The surface this binder covers is built mostly from helices, with aliphatic and aromatic side chains set among polar and charged ones. It belongs to a YbaB/EbfC DNA-binding family protein from Gandjariella thermophila, and the sequence shown may be just one domain of it.

Target sequence: MPSSGPDDMERQIDQWAAQVHDKARRYQELKEDLAAISSTATAANGAIKVTVGASGLLTNLELTEDVRTMRAHYLAAQIMDAIRKAQSTLGAQVTELMQQRVGEDTQSIAVVAANYARQFPQPDEQDEGRVADNDGILDSLRGSATRRSP

The binder is a helical miniprotein of 81 residues.

Starting sequence: MLRDLLDQFADDLVDRYTEAGTDEDEEDAIEEVQRMVREFRRRVRDGDDDGGFPIDYIELMLDALELIEQVALILRRARRA

The two are predicted to dock like this:
Amino acid sequence: MPSSGPDDMERQIDQWAAQVHDKARRYQELKEDLAAISSTATAANGAIKVTVGASGLLTNLELTEDVRTMRAHYLAAQIMDAIRKAQSTLGAQVTELMQQRVGEDTQSIAVVAANYARQFPQPDEQDEGRVADNDGILDSLRGSATRRSP
Amino acid sequence: MLRDLLDQFADDLVDRYTEAGTDEDEEDAIEEVQRMVREFRRRVRDGDDDGGFPIDYIELMLDALELIEQVALILRRARRA
Repeated sequence: MPSSGPDDMERQIDQWAAQVHDKARRYQELKEDLAAISSTATAANGAIKVTVGASGLLTNLELTEDVRTMRAHYLAAQIMDAIRKAQSTLGAQVTELMQQRVGEDTQSIAVVAANYARQFPQPDEQDEGRVADNDGILDSLRGSATRRSP
Repeated sequence: MLRDLLDQFADDLVDRYTEAGTDEDEEDAIEEVQRMVREFRRRVRDGDDDGGFPIDYIELMLDALELIEQVALILRRARRA
């Protein structure tokens, strides 16, 4: 008969609180792991090196003297490209850490993965989007070259 | 917007705290907190996040879990009254 007597309810509250406390501890450990994430990428044949953290924040920018001969627009574009490349690896790193610390929380992992993909798209995704815009014209003409990377 | 969600969650818990003191309130408080966590996850999944970054989501989850622990303490005190 009843499992909802006073002692049962107190045990349920205690068990629930212990589960919540354990989950909070594991999220705290995840937060500490994320603070150690660092992603690095280069551009302009190594003249530019950038480092970003788990939030995508730029934490280091290194330039060699080779940049002194670059036009300003080119230098700026190369720095931004290096930042995007470094940022594009963050989703996989963060979701791996989440799997390790809070792997049972699959909804949270999916939400975080989607946010990283939206905020820091892979370069291939951007290229595929542009190629897809042109693809319908050539395919309707039939039979000739398929769309490949431009 | 994630901050606004956290503020609303905290206000709801404070309101529940002032009503604690009966067995019906205890069960309702637990269900309310569980509903709040599910609603929070749904809102973040639907992409309504000014802070939109995974770090902000993790910190908001930690804040929500801490508030839930405070509710559990309140429920235990209420049962002793």

Every structure and every verdict on binding here comes from computation, and none from measurement. Each step mutates the best binder so far, called the incumbent, and is judged against it. Mutated residues always belong to the binder, and the partners they touch belong to the target.

The first step is V33A/G52R/E59Q, in the second helix, a loop and the third helix respectively. The starting design has no reliably predicted placement, so the old residues have no contacts to describe. The modelled interface improves, and the variant becomes the incumbent. Gln59 hydrogen-bonds to the target's Lys31, Arg52 grazes Gln119, and Ala33 makes no consistent contact. The binder now has a defined position, although the credit cannot be divided among the mutations.

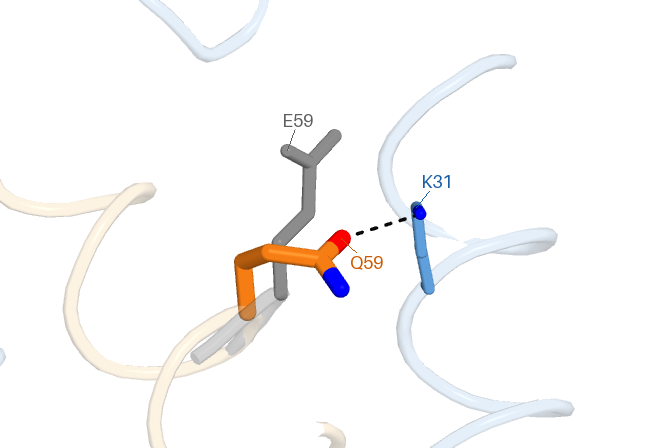
E59Q beside the target's Lys31, with the old side chain in gray, the new one in orange and target residues in blue. Dashes in these pictures mark polar contacts in a single prediction; the text counts only contacts that most of the models share.

Next comes F9L/L62P. Phe9, in the first helix, rests against the target's Trp16, while Leu62, in the third, lies on Tyr27 and Gln28. The pair is computed to be unfavorable and is dropped. The binder can no longer be placed with confidence. Proline is the likelier cause, since it lacks the backbone NH that a helix needs, but it is not tested alone.

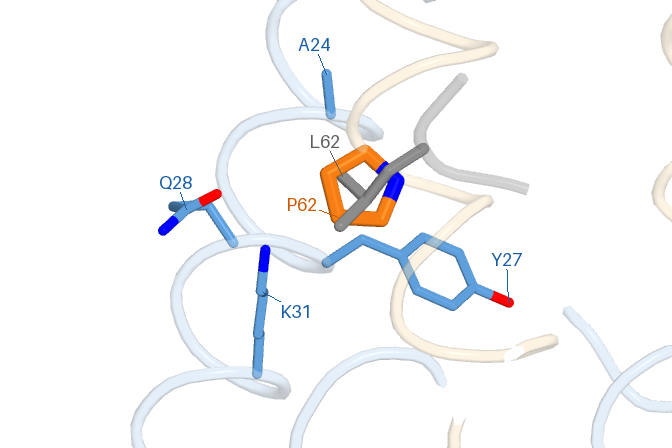
L62P with the target's Ala24, Tyr27, Gln28 and Lys31.

D4E lengthens an acidic side chain in the first helix, where Asp4 has no lasting contact with the target. The predicted effect is neutral, and the incumbent stays. Glu4 just reaches the target's Gln107, apparently too lightly to matter.

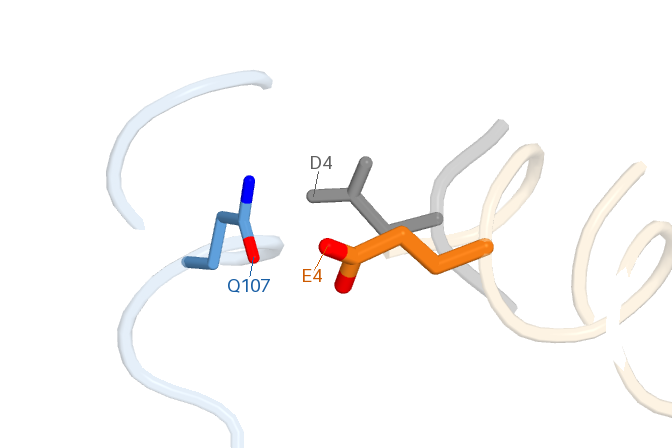
D4E near the target's Gln107.

I58V shortens a third-helix residue that sits against the target's Tyr27 and Leu30. The modelled interface is about as good as before, so Ile58 is retained. Valine touches Leu30 and Leu34 instead. A slightly smaller branched side chain seems able to serve the same hydrophobic patch.

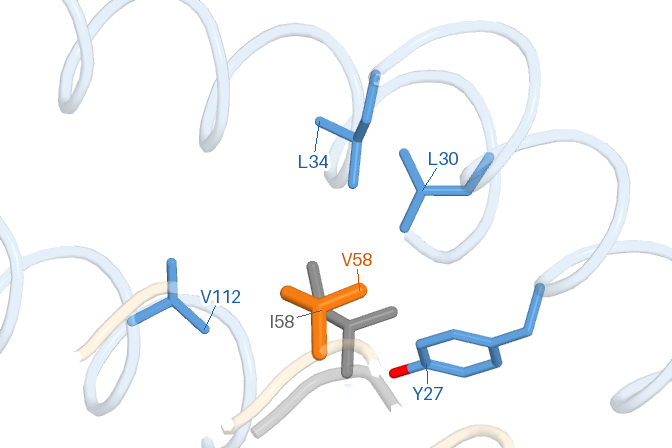
I58V among the target's Tyr27, Leu30, Leu34 and Val112.

In M1G/L13M, the terminal Met1 hydrogen-bonds through its backbone to the target's Gln107, and Leu13, in the first helix, has no regular partner. The predicted effect is positive, and both mutations are carried forward. Gly1 keeps the backbone bond, and Met13 makes no stable contact at this stage. Elsewhere, the binder's Glu69 gains contact with the target's Val20, while its Ala72 leaves Trp16. These small shifts do not clearly explain the gain.

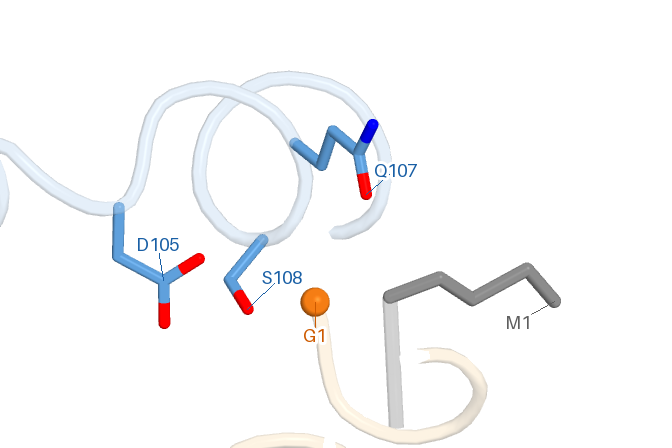
M1G with the target's Asp105, Gln107 and Ser108.

Y57W/Q59E/R79H alters the third helix. Tyr57 hydrogen-bonds to the target's Ser108 and lies across Ser108, Val111 and Val112; Gln59 bonds to Lys31; and Arg79 leans on Pro6 and Met9. The modelled interface deteriorates sharply, and the variant is discarded. Trp57 keeps the packing but loses the hydrogen bond, Glu59 forms a salt bridge with Lys31, and His79 keeps its neighbors while bonding to the backbone of Pro6. The binder's Gly1 also loses its bond to Gln107. Removing the tyrosine hydroxyl may be costly, though no mutation is isolated. The new salt bridge is evidently not enough to rescue the combination.

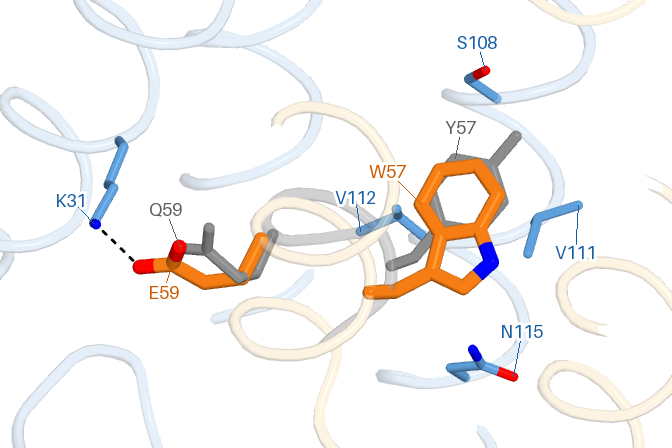
Y57W and Q59E with the target's Lys31, Ser108, Val111, Val112 and Asn115.

The following step, I58A/R79F, replaces the isoleucine that touches the target's Tyr27 and Leu30 and the arginine that touches Pro6 and Met9. It is computed to be strongly unfavorable and is not kept. The prediction no longer settles on a binding position. Alanine may be too small for a site that accepts valine, or phenylalanine may be a poor substitute for the flexible, charged arginine. Both large losses so far involve replacing Arg79, which is suggestive without being conclusive.

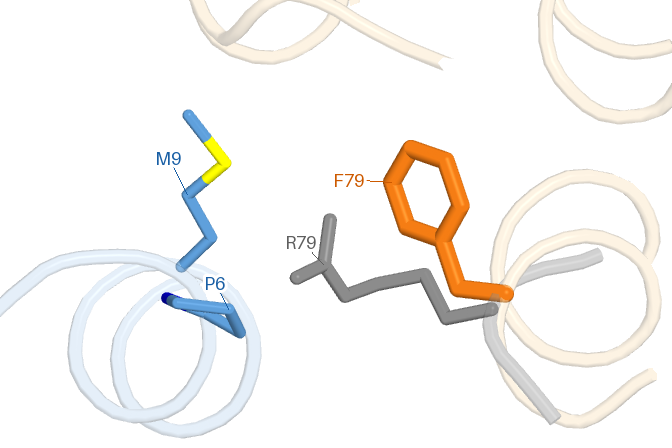
R79F near the target's Pro6 and Met9, with the variant laid onto the earlier design's pose.

Y17F/I55V makes two conservative changes. Tyr17, in the first helix, contacts the target's Ile13, and Ile55, early in the third, contacts Leu34. The predicted effect is negative, leaving the incumbent in place. Phe17 touches Met9, Ile13 and Trp16, while Val55 shifts to Ala54 and Ser55. Other contacts appear, but the binder's Gly1 loses Gln107 and its Arg79 loses Pro6. Both ends of the interface rearrange, and the contacts do not show which change is harmful.

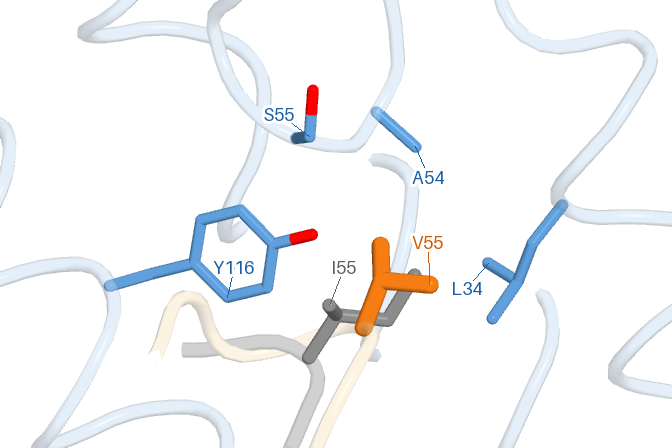
I55V with the target's Leu34, Ala54, Ser55 and Tyr116.

D4G/R76G removes the side chains of Asp4, which now brushes the target's Gln107, and Arg76, which forms a salt bridge from the third helix to Asp14. The modelled interface deteriorates, so neither mutation is adopted. The glycines make no persistent contact with the target. Glycine also tends to destabilize helices, so the cost could come from a looser binder as well as from the missing contacts.

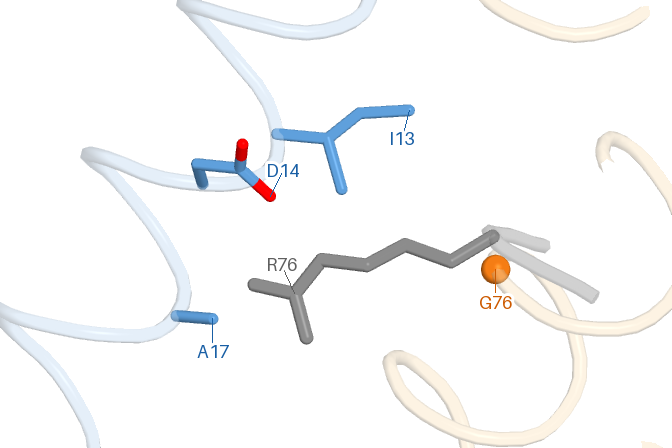
R76G opposite the target's Ile13, Asp14 and Ala17.

E69L acts on a third-helix glutamate that lies against the target's Val20 and hydrogen-bonds to His21. This mutation is computed to be unfavorable, and Glu69 stays. Leucine touches His21 but cannot hydrogen-bond to it, and the Val20 contact disappears, as does that between the binder's Arg79 and Pro6. Glutamate probably suits this site because it offers both a short hydrocarbon stem and a polar tip.

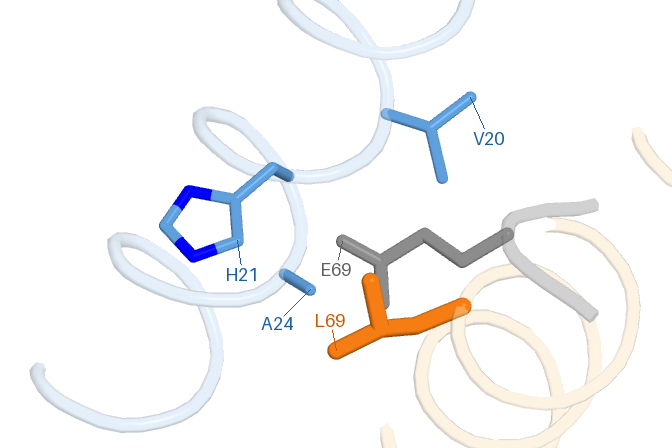
E69L with the target's Val20, His21 and Ala24.

With D15A, the residue replaced is a first-helix aspartate that has no consistent target contact. The predicted effect is negative, and the mutation is set aside. Ala15 does not engage the target either, and the only loss is between the binder's Glu69 and the target's Val20. Any influence seems indirect, and the contacts offer little explanation.

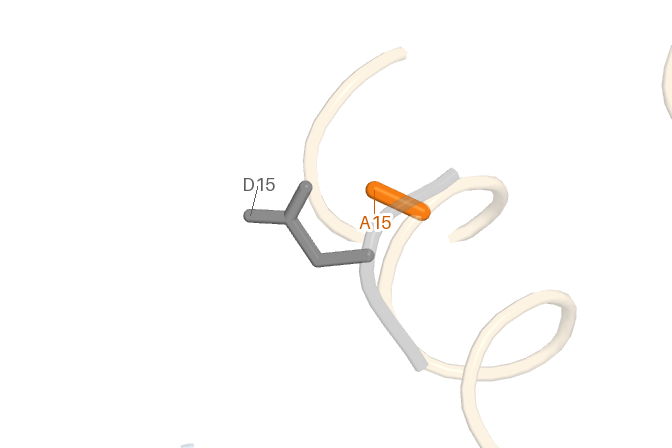
D15A, with the old binder laid onto the new pose and no target residue close enough to draw.

Y17H/R76L revisits the tyrosine on the target's Ile13 and the arginine paired with Asp14. The modelled interface neither improves nor deteriorates appreciably, and the incumbent is unchanged. His17 has no regular contact, whereas Leu76 lies against Glu10, Ile13 and Asp14. The salt bridge is therefore dispensable in this combination. Set beside the glycine variant, this suggests that position 76 benefits from a substantial, helix-friendly side chain, whether charged or not.

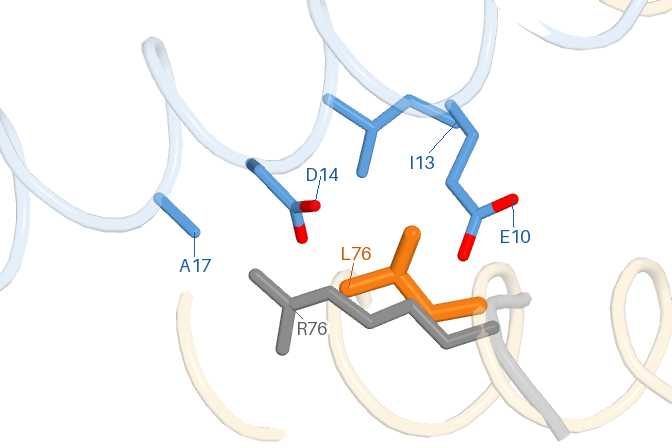
R76L with the target's Glu10, Ile13, Asp14 and Ala17.

V14L changes a first-helix valine that makes no sustained contact with the target. It is computed to be favorable and joins the incumbent. Leu14 is likewise out of contact, so the interface gives no direct explanation. Leucine generally suits helices better than beta-branched valine, and it may steady the binder's own fold.

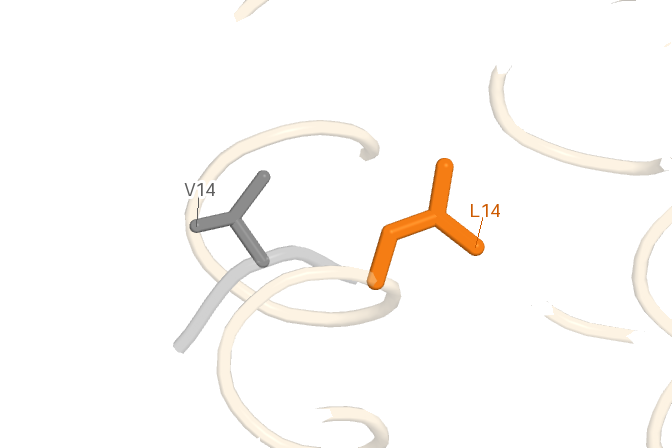
V14L, with the old binder laid onto the new pose and no target residue within drawing range.

A20S/F53D involves Ala20 in the first helix and Phe53 in the loop before the third, neither of which holds a target contact. The modelled interface improves, and this variant takes over as incumbent. Ser20 meets the target's Met9, and Asp53 lightly touches Gln119. The binder's Ile55 gains Ala54, its Arg79 gains Met9, and its Leu62 trades Lys31 for Ala24. A slightly better seating of the binder is plausible, but either mutation could be responsible.

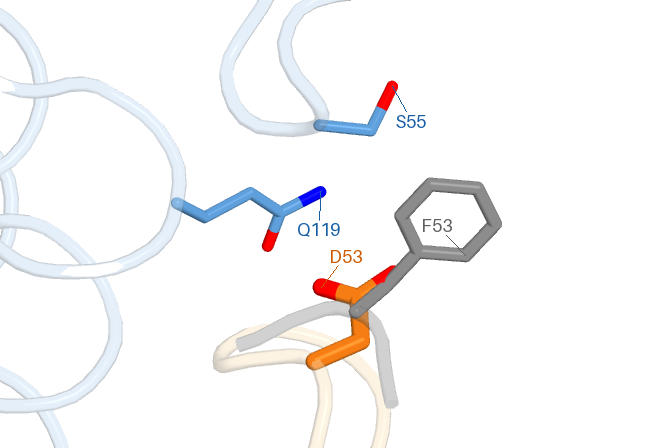
F53D near the target's Ser55 and Gln119.

Then comes D49N/L62I/L65M. Asp49 is a loop residue without a target partner. In the third helix, Leu62 covers the target's Ala24, Tyr27 and Gln28, and Leu65 covers Val20, Lys23, Ala24 and Tyr27. The predicted effect is negligible, and the mutations are not taken up. Asn49 remains out of contact, Ile62 touches Tyr27, Gln28 and Lys31, and Met65 keeps the leucine's partners. This central stretch appears to tolerate hydrophobic side chains of similar size.

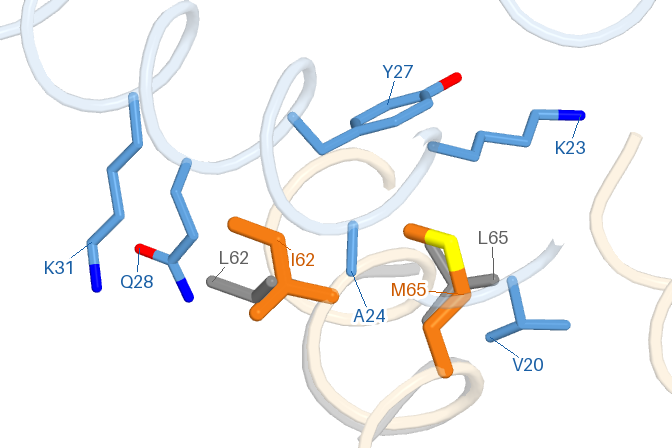
L62I and L65M along the target's Val20, Lys23, Ala24, Tyr27, Gln28 and Lys31.

F9E puts an acid in place of the phenylalanine that rests on the target's Trp16. The predicted effect is positive, and Glu9 enters the incumbent. It hydrogen-bonds to Trp16, presumably at the indole NH. The binder's Ala72 also gains contact with Ala17, while its Gly1 loses the bond to Gln107. A directed polar bond seems to suit this side of the tryptophan better than aromatic packing does.

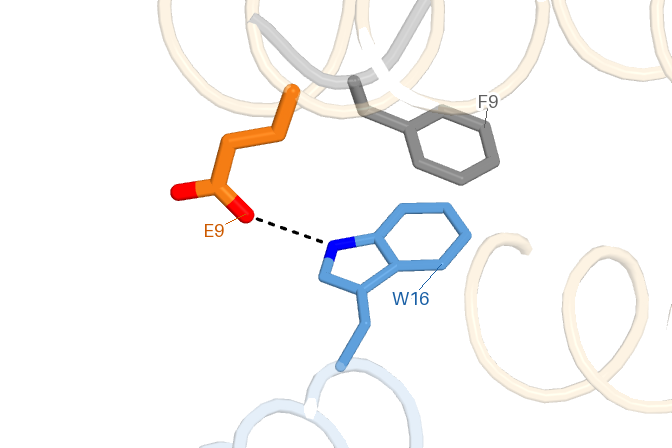
F9E beside the target's Trp16.

D4E/V71A changes Asp4, which skims the target's Gln107, and Val71, which presses on Trp16 from the third helix. The combination is computed to be unfavorable and is rejected. Glu4 still only skims Gln107, and Ala71 hardly reaches Trp16. Despite new contacts elsewhere, the binder loses the bond from Glu9 to Trp16, the backbone bond from Gly1 to Asp105 and the contact of Ser20 with Met9. Because D4E alone is neutral in an earlier incumbent, the smaller side chain at 71 is the more likely cause.

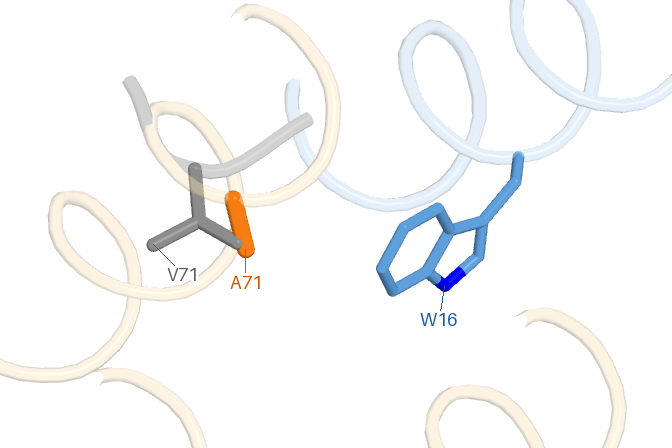
V71A beside the target's Trp16.

The best design overall is the incumbent produced by F9E, which carries M1G/F9E/L13M/V14L/A20S/V33A/G52R/F53D/E59Q. Its interface is confidently modelled, and it is predicted to bind far better than the starting design.

Final sequence: GLRDLLDQEADDMLDRYTESGTDEDEEDAIEEAQRMVREFRRRVRDGDDDGRDPIDYIQLMLDALELIEQVALILRRARRA

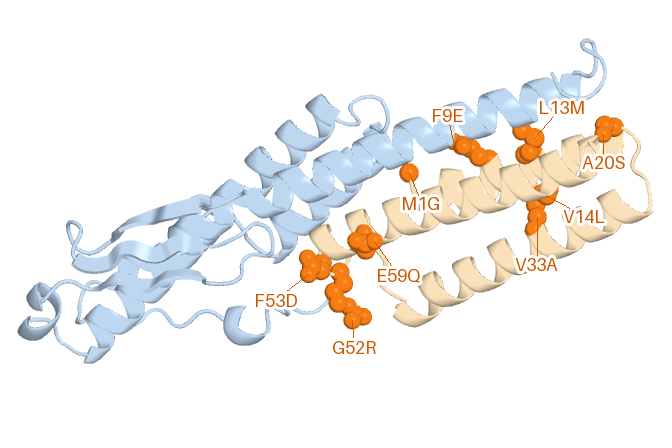
The whole final complex, with the target in pale blue, the binder in pale orange and the side chains that differ from the start as orange spheres.

For this target, the predictions favor a binder whose third helix lays hydrophobic side chains along the stretch from the target's Trp16 to Leu34. Binder positions 58, 62 and 65 suit medium-sized nonpolar residues around the target's Tyr27, with some freedom in shape. The binder's Ile68, Val71 and Ala72 surround Trp16, joined from the first helix by Met13 and by a hydrogen-bond acceptor, glutamate, at position 9. The binder's Tyr57 supplies both a ring for the target's Val111 and Val112 and a hydroxyl for Ser108.

Around this core, the favored design uses polar partners: its Gln59 for the target's Lys31, and its Glu69 for His21. Its Arg76, Arg79 and Arg80 pair with the target's acidic Asp14, Asp7 and Glu10 respectively, although leucine appears tolerable at 76. Away from the target, the predictions prefer leucine at binder position 14 and aspartate at 15.

The clearest mutation to avoid at the interface is leucine in place of Glu69. With less certainty, because they come in combinations, the predictions also disfavor proline or glycine within the contacting helices, alanine at 58 or 71, tryptophan at 57, and a ring in place of Arg79.